Mutating a nanobody against a Bacteroides helix-turn-helix transcriptional regulator

The target, a Bacteroides helix-turn-helix transcriptional regulator (possibly one domain of it): MHDIVTQRLNQFLVEKNITYKELSGMILMSETSLCRKLTGSRSLDLHTLISIVACLPDVSSEWLLRGKGRVCNSSSSISSDVLVEELKMENNLLKRKIQVLQELLEFKMEKIRAENGNIKK

The starting nanobody: EVQLVESGGGLVQPGRSLTLSCAASGFTSSFPNMGWYRQAPGKQRELVAAIGYGEPNYADSVKGRFTISRDNAKNSIYLQMNSLRPEDTALYYCAALQIYPRYVTYWGQGTQVTVSS

Folding the sequences together gives this model.
Amino acid sequence: MHDIVTQRLNQFLVEKNITYKELSGMILMSETSLCRKLTGSRSLDLHTLISIVACLPDVSSEWLLRGKGRVCNSSSSISSDVLVEELKMENNLLKRKIQVLQELLEFKMEKIRAENGNIKK
Amino acid sequence: EVQLVESGGGLVQPGRSLTLSCAASGFTSSFPNMGWYRQAPGKQRELVAAIGYGEPNYADSVKGRFTISRDNAKNSIYLQMNSLRPEDTALYYCAALQIYPRYVTYWGQGTQVTVSS
């Protein structure tokens, strides 16, 4: 069974023609393990989701998490060496923006764990 | 600057064991994913084993024979290779994925494992 974020991620992968083999290589994970997480045989953990988003700058985090806006960020064309260099520069900027989001997500996870630990402690 | 240094490779007979080590240095935060890749002459580099915050994961060809482990205190990962076969002969690379502050994959220089009958 897929949650909605996993369903959206699979939709993006199909639309961009990205295989699980390719994606698994980008995030240093076996294809088998990734496939289990994306097909619902195992849960998709937050660490794996963050790794996937970090290596797929074209996917819109707003769409992926909230279902709003466009599926892709504005730089979706892949054709020329000039475009590749501009995308590398944009990629670096987007990676910095994702860093802020990753810190926020990690902070929220720490708050959740601290709340559970305080209850149990 | 992040550096990955592999060690533990060598020449062994089929059926024997080796332990590979990879020490990471020069980082300011823990890596979410680390792993071992191998490349035999004339073949593409392939994943052997990876470990992150979750459970380890393995290529099908090494499941049950190889075990990856991680020592965060030493910033190191290890690959215990049991029941070695000639087809395991390859240059073994350590890899680490950094997500923060930016997406970067780091690679070691490699350590040779040769399994010869």
């Amino acid at each position: 069974m897929h949650d909605i974020v996993t369903q959206r991620l699979n939709q993006f992968l199909v639309e961009k023609n990205i295989t699980y083999k390719e994606l698994s290589g980008m995030i240093l994970m076996s294809e088998t393990s990734l496939c289990r997480k994306l097909t619902g045989s195992r849960s998709l953990d937050l660490h794996t989701l963050i790794s996937i988003v970090a290596c797929l700058p074209d996917v819109s985090s707003e769409w992926l998490l909230r279902g709003k806006g466009r599926v892709c960020n504005s730089s979706s064309s892949i054709s020329s060496d000039v475009l590749v260099e501009e995308l590398k520069m944009e990629n670096n900027l987007l990676k910095r923006k994702i860093q802020v989001l990753q810190e926020l997500l990690e902070f929220k996870m720490e708050k959740i764990r601290a709340e559970n630990g305080n209850i149990k402690k | 600057e992040v550096q990955l240094v592999e060690s533990g490779g060598g020449l062994v007979q089929p059926g024997r064991s080796l332990t590979l080590s990879c020490a990471a240095s020069g980082f300011t935060s823990s890596f979410p994913n680390m792993g071992w890749y191998r490349q035999a002459p004339g073949k593409q580099r392939e994943l052997v084993a990876a470990i992150g915050y979750g459970e380890p994961n393995y290529a099908d060809s090494v499941k049950g024979r190889f075990t990856i482990s991680r020592d965060n205190a030493k910033n190191s990962i290890y690959l215990q290779m049991n029941s070695l076969r000639p087809e395991d002969t390859a240059l073994y690379y350590c890899a680490a994925l950094q997500i923060y502050p930016r997406y970067v994959t780091y690679w070691g220089q490699g350590t040779q494992v040769t399994v010869s009958s």

Residues are numbered sequentially along each chain, without an antibody numbering scheme. The site centered on target Met26, Ile27 and Leu28, a hydrophobic stretch where a helix runs into a loop. The binder's CDR3 covered it and reached target Ala54 and Cys55, while CDR2 met the more polar target residues Ser30, Ser33, Arg42 and His47. All structures and outcomes here were computed, and none was checked in the laboratory.

1. The first candidate carried Y100E, at a CDR3 tyrosine with no steady target contact. Predicted binding was stronger, making this the running best. The glutamate found no lasting partner either, and although the binder shifted on the target, the contacts did not explain the gain.

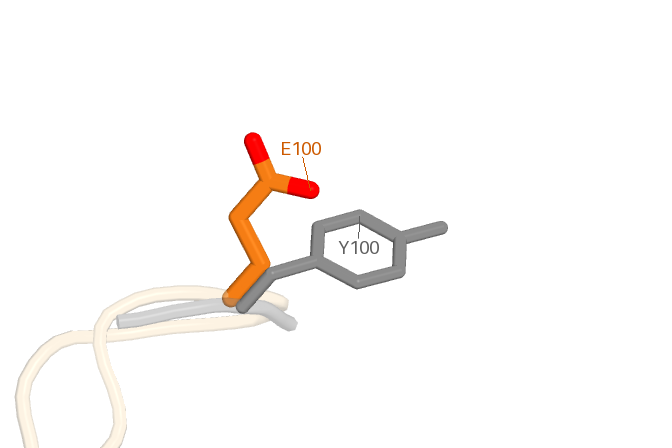
Y100E is shown with the old side chain gray and the new one orange; target residues, blue in other close-ups, are too distant to appear. Throughout, dashed lines are the polar contacts of just the one model drawn; the text follows the consensus of the predictions, so the two can differ.

2. S30D/T105I changed binder Ser30, which had no regular target contact in CDR1, and CDR3 Thr105, which rested against target Leu28. The pair was predicted to stabilize the complex and was kept. Binder Asp30 stayed unengaged, whereas Ile105 touched both target Met26 and Leu28. A larger, nonpolar side chain plausibly suited that patch, but neither mutation was tried alone.

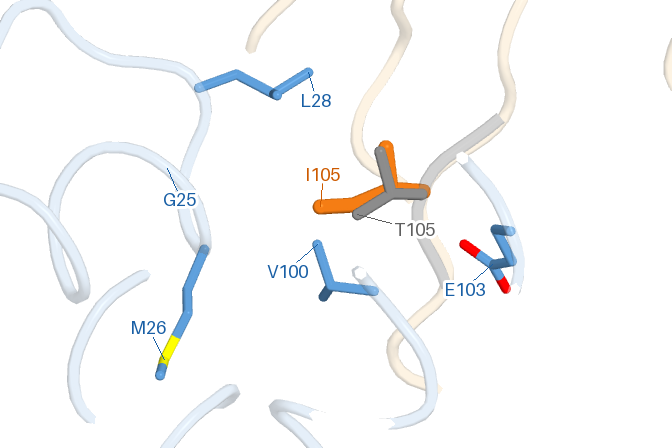
T105I is shown with target Gly25, Met26 and Leu28.

3. L97R/I105E replaced two CDR3 residues: Leu97, which lay against target Ile27 and Leu28, and Ile105, against target Met26 and Leu28. By the model, this candidate was far less likely to bind, and it was dropped. No reliable binding arrangement emerged. Burying charges against a hydrophobic patch was probably costly, though the two effects could not be separated.

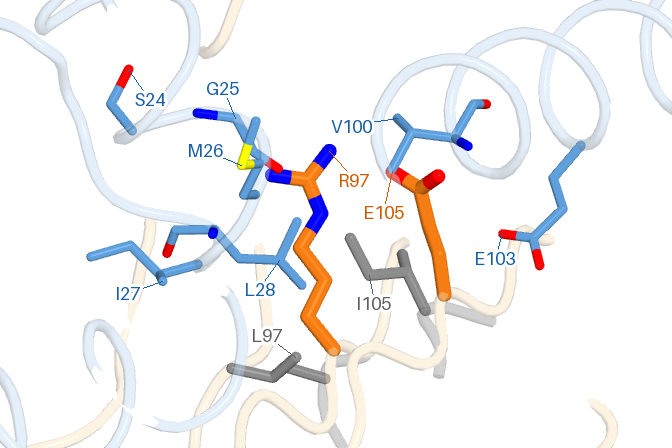
L97R/I105E is overlaid on the earlier pose, beside target Met26, Ile27 and Leu28.

4. N57S shortened a CDR2 asparagine that hydrogen-bonded to the backbone and side chain of target Ser30 and touched target Ser33. The mutation was predicted to be tolerated, with no clear gain, so the running best kept Asn57. Serine only grazed target Ser30, suggesting that those hydrogen bonds added little net stability, perhaps because water could replace them.

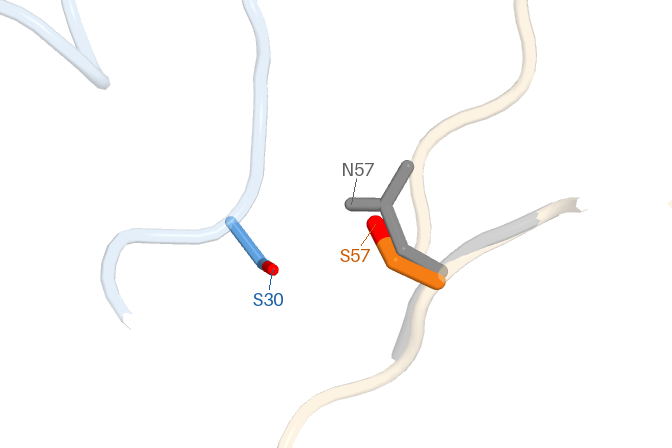
N57S is shown next to target Ser30.

5. Y103F removed the hydroxyl from a CDR3 tyrosine that hydrogen-bonded to the backbone of target Met26 and leaned on target Met26 and Cys55. Predicted binding was much weaker, and the tyrosine stayed. The model could not place this binder with confidence. Since phenylalanine retains the ring, the missing hydrogen bond was the likely cause.

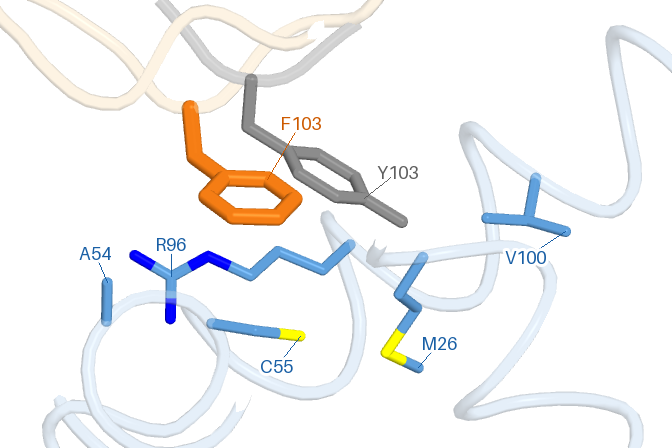
Y103F is shown with target Met26, Ala54 and Cys55.

6. N33W/Y53Q altered CDR1 Asn33, hydrogen-bonded to the backbone of target Ile27, and CDR2 Tyr53, which sat against target His47. The combination was predicted to be severely damaging and was discarded. It gave no dependable pose. Tryptophan may have crowded the target backbone, or glutamine may have been a poor substitute for an aromatic ring.

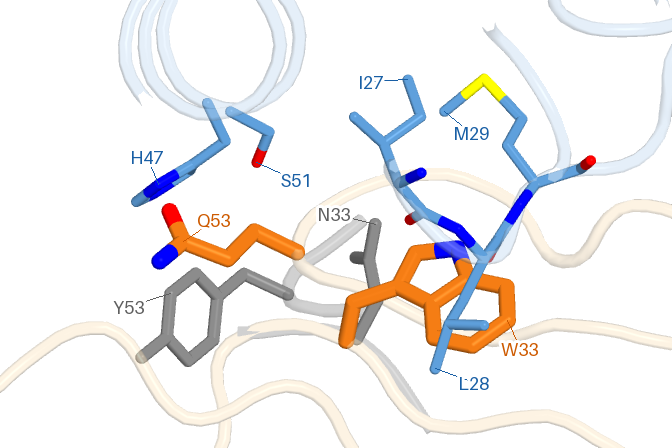
N33W/Y53Q is overlaid on the earlier pose, near target Ile27, Leu28 and His47.

7. L97Y put an aromatic ring where the binder's leucine met target Ile27 and Leu28. This candidate was predicted to bind far worse, leaving the running best unchanged. With no convincing complex to inspect, one could only infer that tyrosine fitted poorly among the binder's existing side chains.

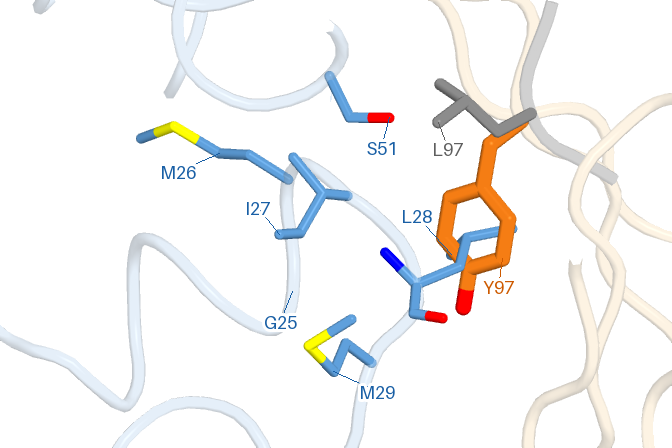
L97Y is overlaid on the earlier pose, with target Ile27, Leu28 and Ser51.

8. P56T replaced a CDR2 proline that had no persistent contact with the target. It was predicted to be advantageous and joined the running best. Threonine made no steady contact either, but the pose moved: binder Asn57 stopped packing against target Ser33, and binder Glu55 approached the like-charged target Asp45. Neither change explained the gain, which might have come from freeing the loop's backbone.

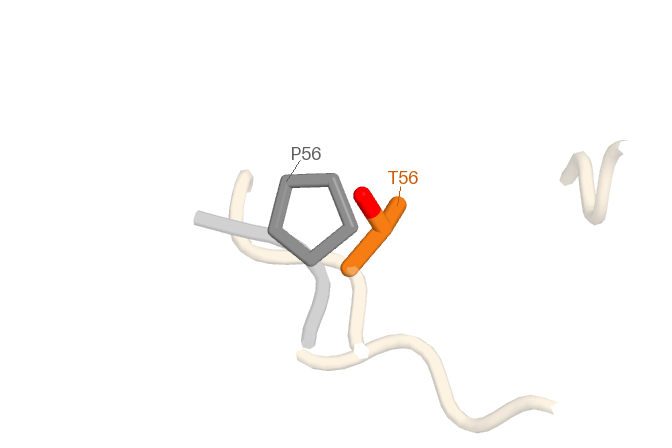
P56T is shown with no target residue near enough to draw.

9. I99K swapped in lysine for a CDR3 isoleucine nestled against target Ile50, Ser51 and Ala54. The mutation was predicted to destabilize the complex greatly and was not kept. The model found no trustworthy placement, probably because this helix face offered nonpolar packing and little to offset a buried charge.

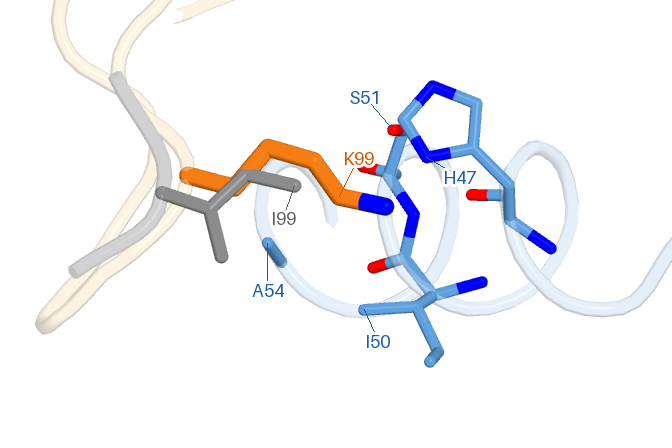
I99K is overlaid on the earlier pose, by target His47, Ile50, Ser51 and Ala54.

10. N33T/A96W changed binder Asn33, with its hydrogen bond to the target Ile27 backbone, and CDR3 Ala96, which just brushed target Leu28. Predicted binding was weaker, so both were left behind. In a shifted pose, binder Thr33 touched target Leu28 without that bond, and binder Trp96 still made only glancing contact. Binder Tyr37, Leu47 and Ala50 gained contacts, while binder Ile99 lost target Ile50. The losses apparently outweighed the gains, but neither mutation could be singled out.

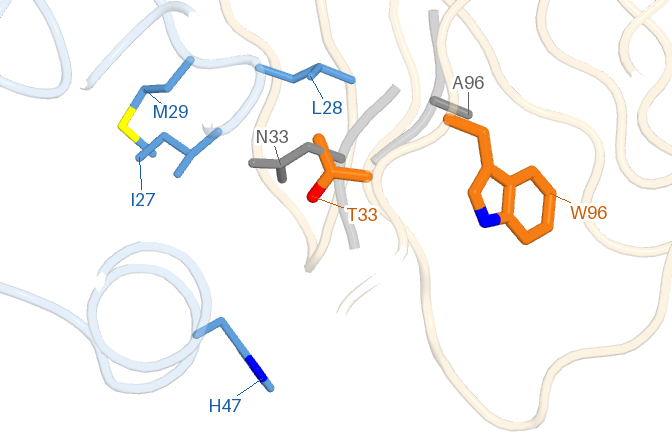
N33T/A96W is shown with target Ile27, Leu28, Met29 and His47.

11. I99P placed proline where the binder's isoleucine covered target Ile50, Ser51 and Ala54. The model made binding much less likely, and Ile99 was retained. The binder shifted, with proline merely skimming target Ala54. As with lysine, lost hydrophobic packing was a reasonable explanation, and proline may also have bent CDR3.

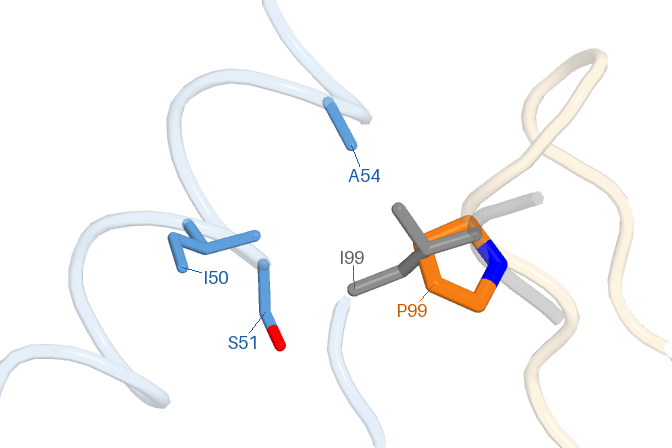
I99P is shown facing target Ile50, Ser51 and Ala54.

12. N57K replaced the CDR2 asparagine that now hydrogen-bonded to target Ser30 and Ser33. The candidate was predicted to bind much worse and was set aside. In the altered pose, lysine lay against target Ser33, close to target Arg36 and Arg42. Because serine had been tolerated here, charge repulsion or added length seemed a likelier cause than lost hydrogen bonds.

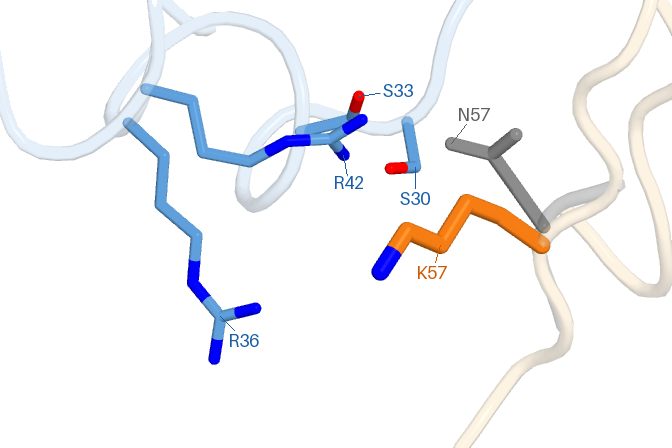
N57K is shown among target Ser30, Ser33, Arg36 and Arg42.

13. Y103P removed the binder tyrosine that bonded to the target Met26 backbone and contacted target Met26, Ala54 and Cys55. A large loss of predicted binding followed, and the mutation was rejected. Proline kept only target Cys55, the pose moved, and binder Ala95, Ile99 and Ile105 also lost contacts. The tyrosine appeared to help hold the rest of CDR3 in place.

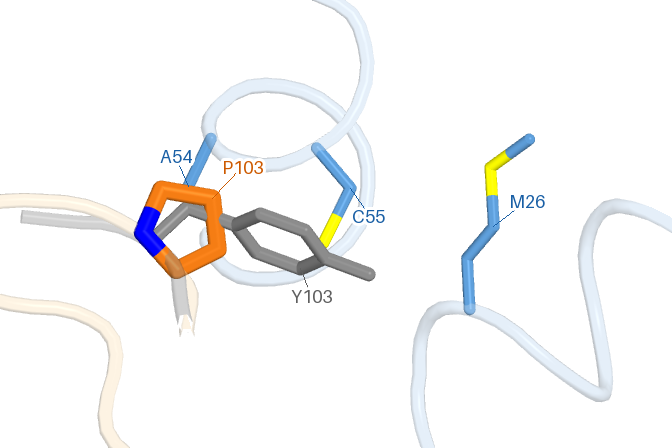
Y103P is shown beside target Met26, Ala54 and Cys55.

14. Y103W exchanged the same tyrosine, with its backbone bond to target Met26, for tryptophan. Predicted binding was about the same, so the running best stood. Tryptophan preserved that bond and the packing against target Met26 and Cys55, although binder Ile99 lost target Ile50 and Ser51. Its ring NH can donate a hydrogen bond, which probably set it apart from phenylalanine and proline.

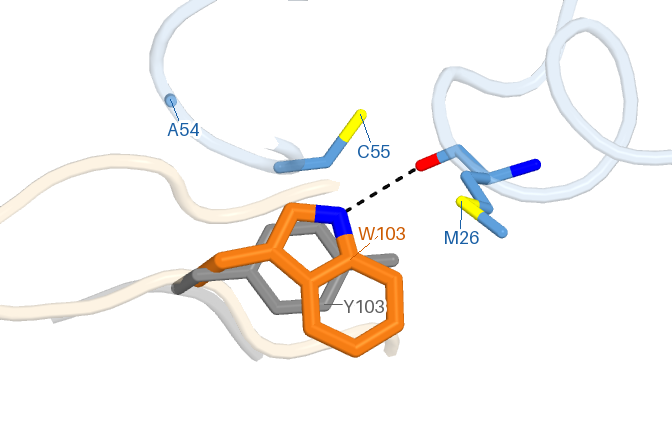
Y103W is shown beside target Met26, Ala54 and Cys55.

15. P32Q/L97Y combined a change at CDR1 Pro32, which lightly touched target Ser51, with one at binder Leu97, seated on target Ile27 and Leu28. The pair was predicted to be tolerated but no better, and was not adopted. Binder Tyr97 kept the leucine's contacts and hydrogen-bonded to target Ser51 and the target Ile27 backbone, perhaps offsetting packing lost by binder Ile99 and Ile105. Binder Gln32 hardly reached the target. The contrast with candidate 7 could have reflected P32Q, the intervening P56T, or both.

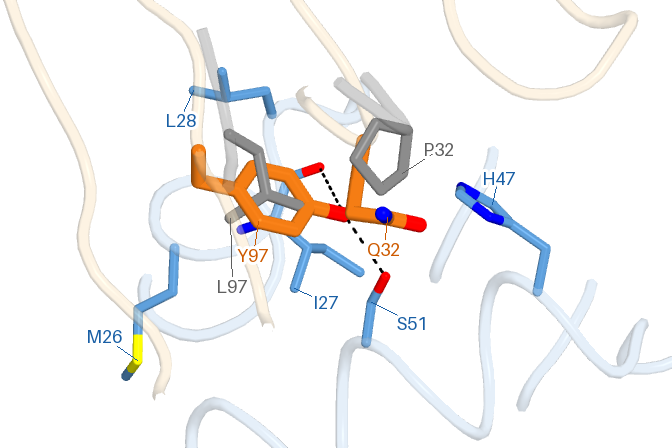
P32Q/L97Y is shown with target Ile27, Leu28, His47 and Ser51.

16. Y103F came up again, now alongside binder Thr56, removing the hydroxyl from the tyrosine bonded to the target Met26 backbone. It was predicted to be highly damaging and was dropped. Once more no credible pose formed, supporting the inference that this position needed a hydrogen-bond donor.

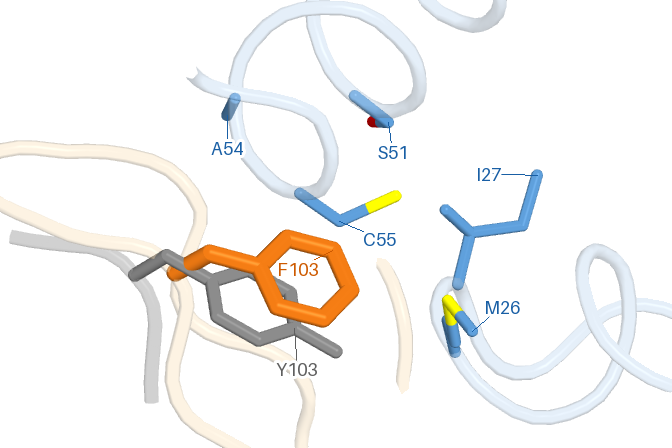
Y103F is overlaid on the earlier pose, near target Met26, Ala54 and Cys55.

17. N33G deleted the side chain of the CDR1 residue bonded to the target Ile27 backbone. The complex was predicted to be far less stable, and Asn33 remained. Glycine scarcely touched target Leu28, and in the shifted pose binder Leu47 gained target Met29 while binder Asn57 lost its packing against target Ser30. Loss of the backbone bond was the likely reason, consistent with the tryptophan and threonine candidates at this position.

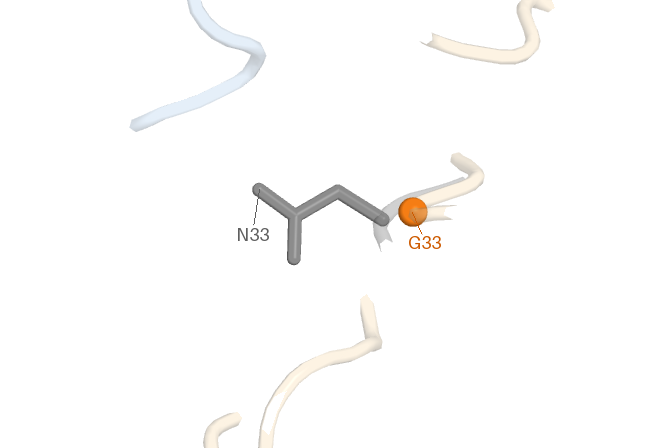
N33G is shown with no target residue within drawing distance.

The overall best was candidate 8, carrying S30D/P56T/Y100E/T105I. It was predicted to bind far better than the starting nanobody, with moderate confidence in the modelled interface.

Its sequence: EVQLVESGGGLVQPGRSLTLSCAASGFTSDFPNMGWYRQAPGKQRELVAAIGYGETNYADSVKGRFTISRDNAKNSIYLQMNSLRPEDTALYYCAALQIEPRYVIYWGQGTQVTVSS

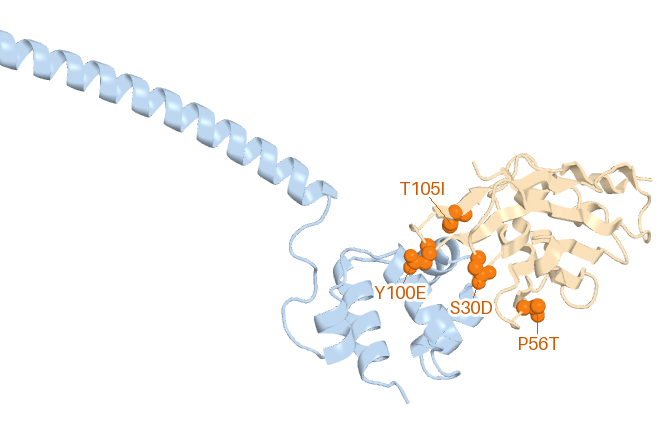
The whole final complex is shown with the target pale blue, the binder pale orange and the mutated side chains as orange spheres.

Against this target, the predictions favored hydrophobic cover for target Met26, Ile27 and Leu28, supplied by binder Tyr37, Ala95, Leu97 and Ile105, with binder Ile99 on the helix around target Ala54. They also favored hydrogen bonds to the target backbone, from asparagine at binder position 33 and from an aromatic donor, tyrosine or tryptophan, at 103. In CDR2, a small polar residue suited position 57, and Glu55 formed salt bridges with target Lys37 and Arg42. Binder Thr56 and Glu100 improved predicted binding without steady contacts of their own.

The predictions argued against charges on the hydrophobic contacts, lysine at binder position 57 near the target's arginines, proline at binder 99 or 103, and giving up the backbone hydrogen bond made by binder 33 or 103. Tyrosine at binder 97 depended on the surrounding sequence, leaving leucine the safer choice in the model.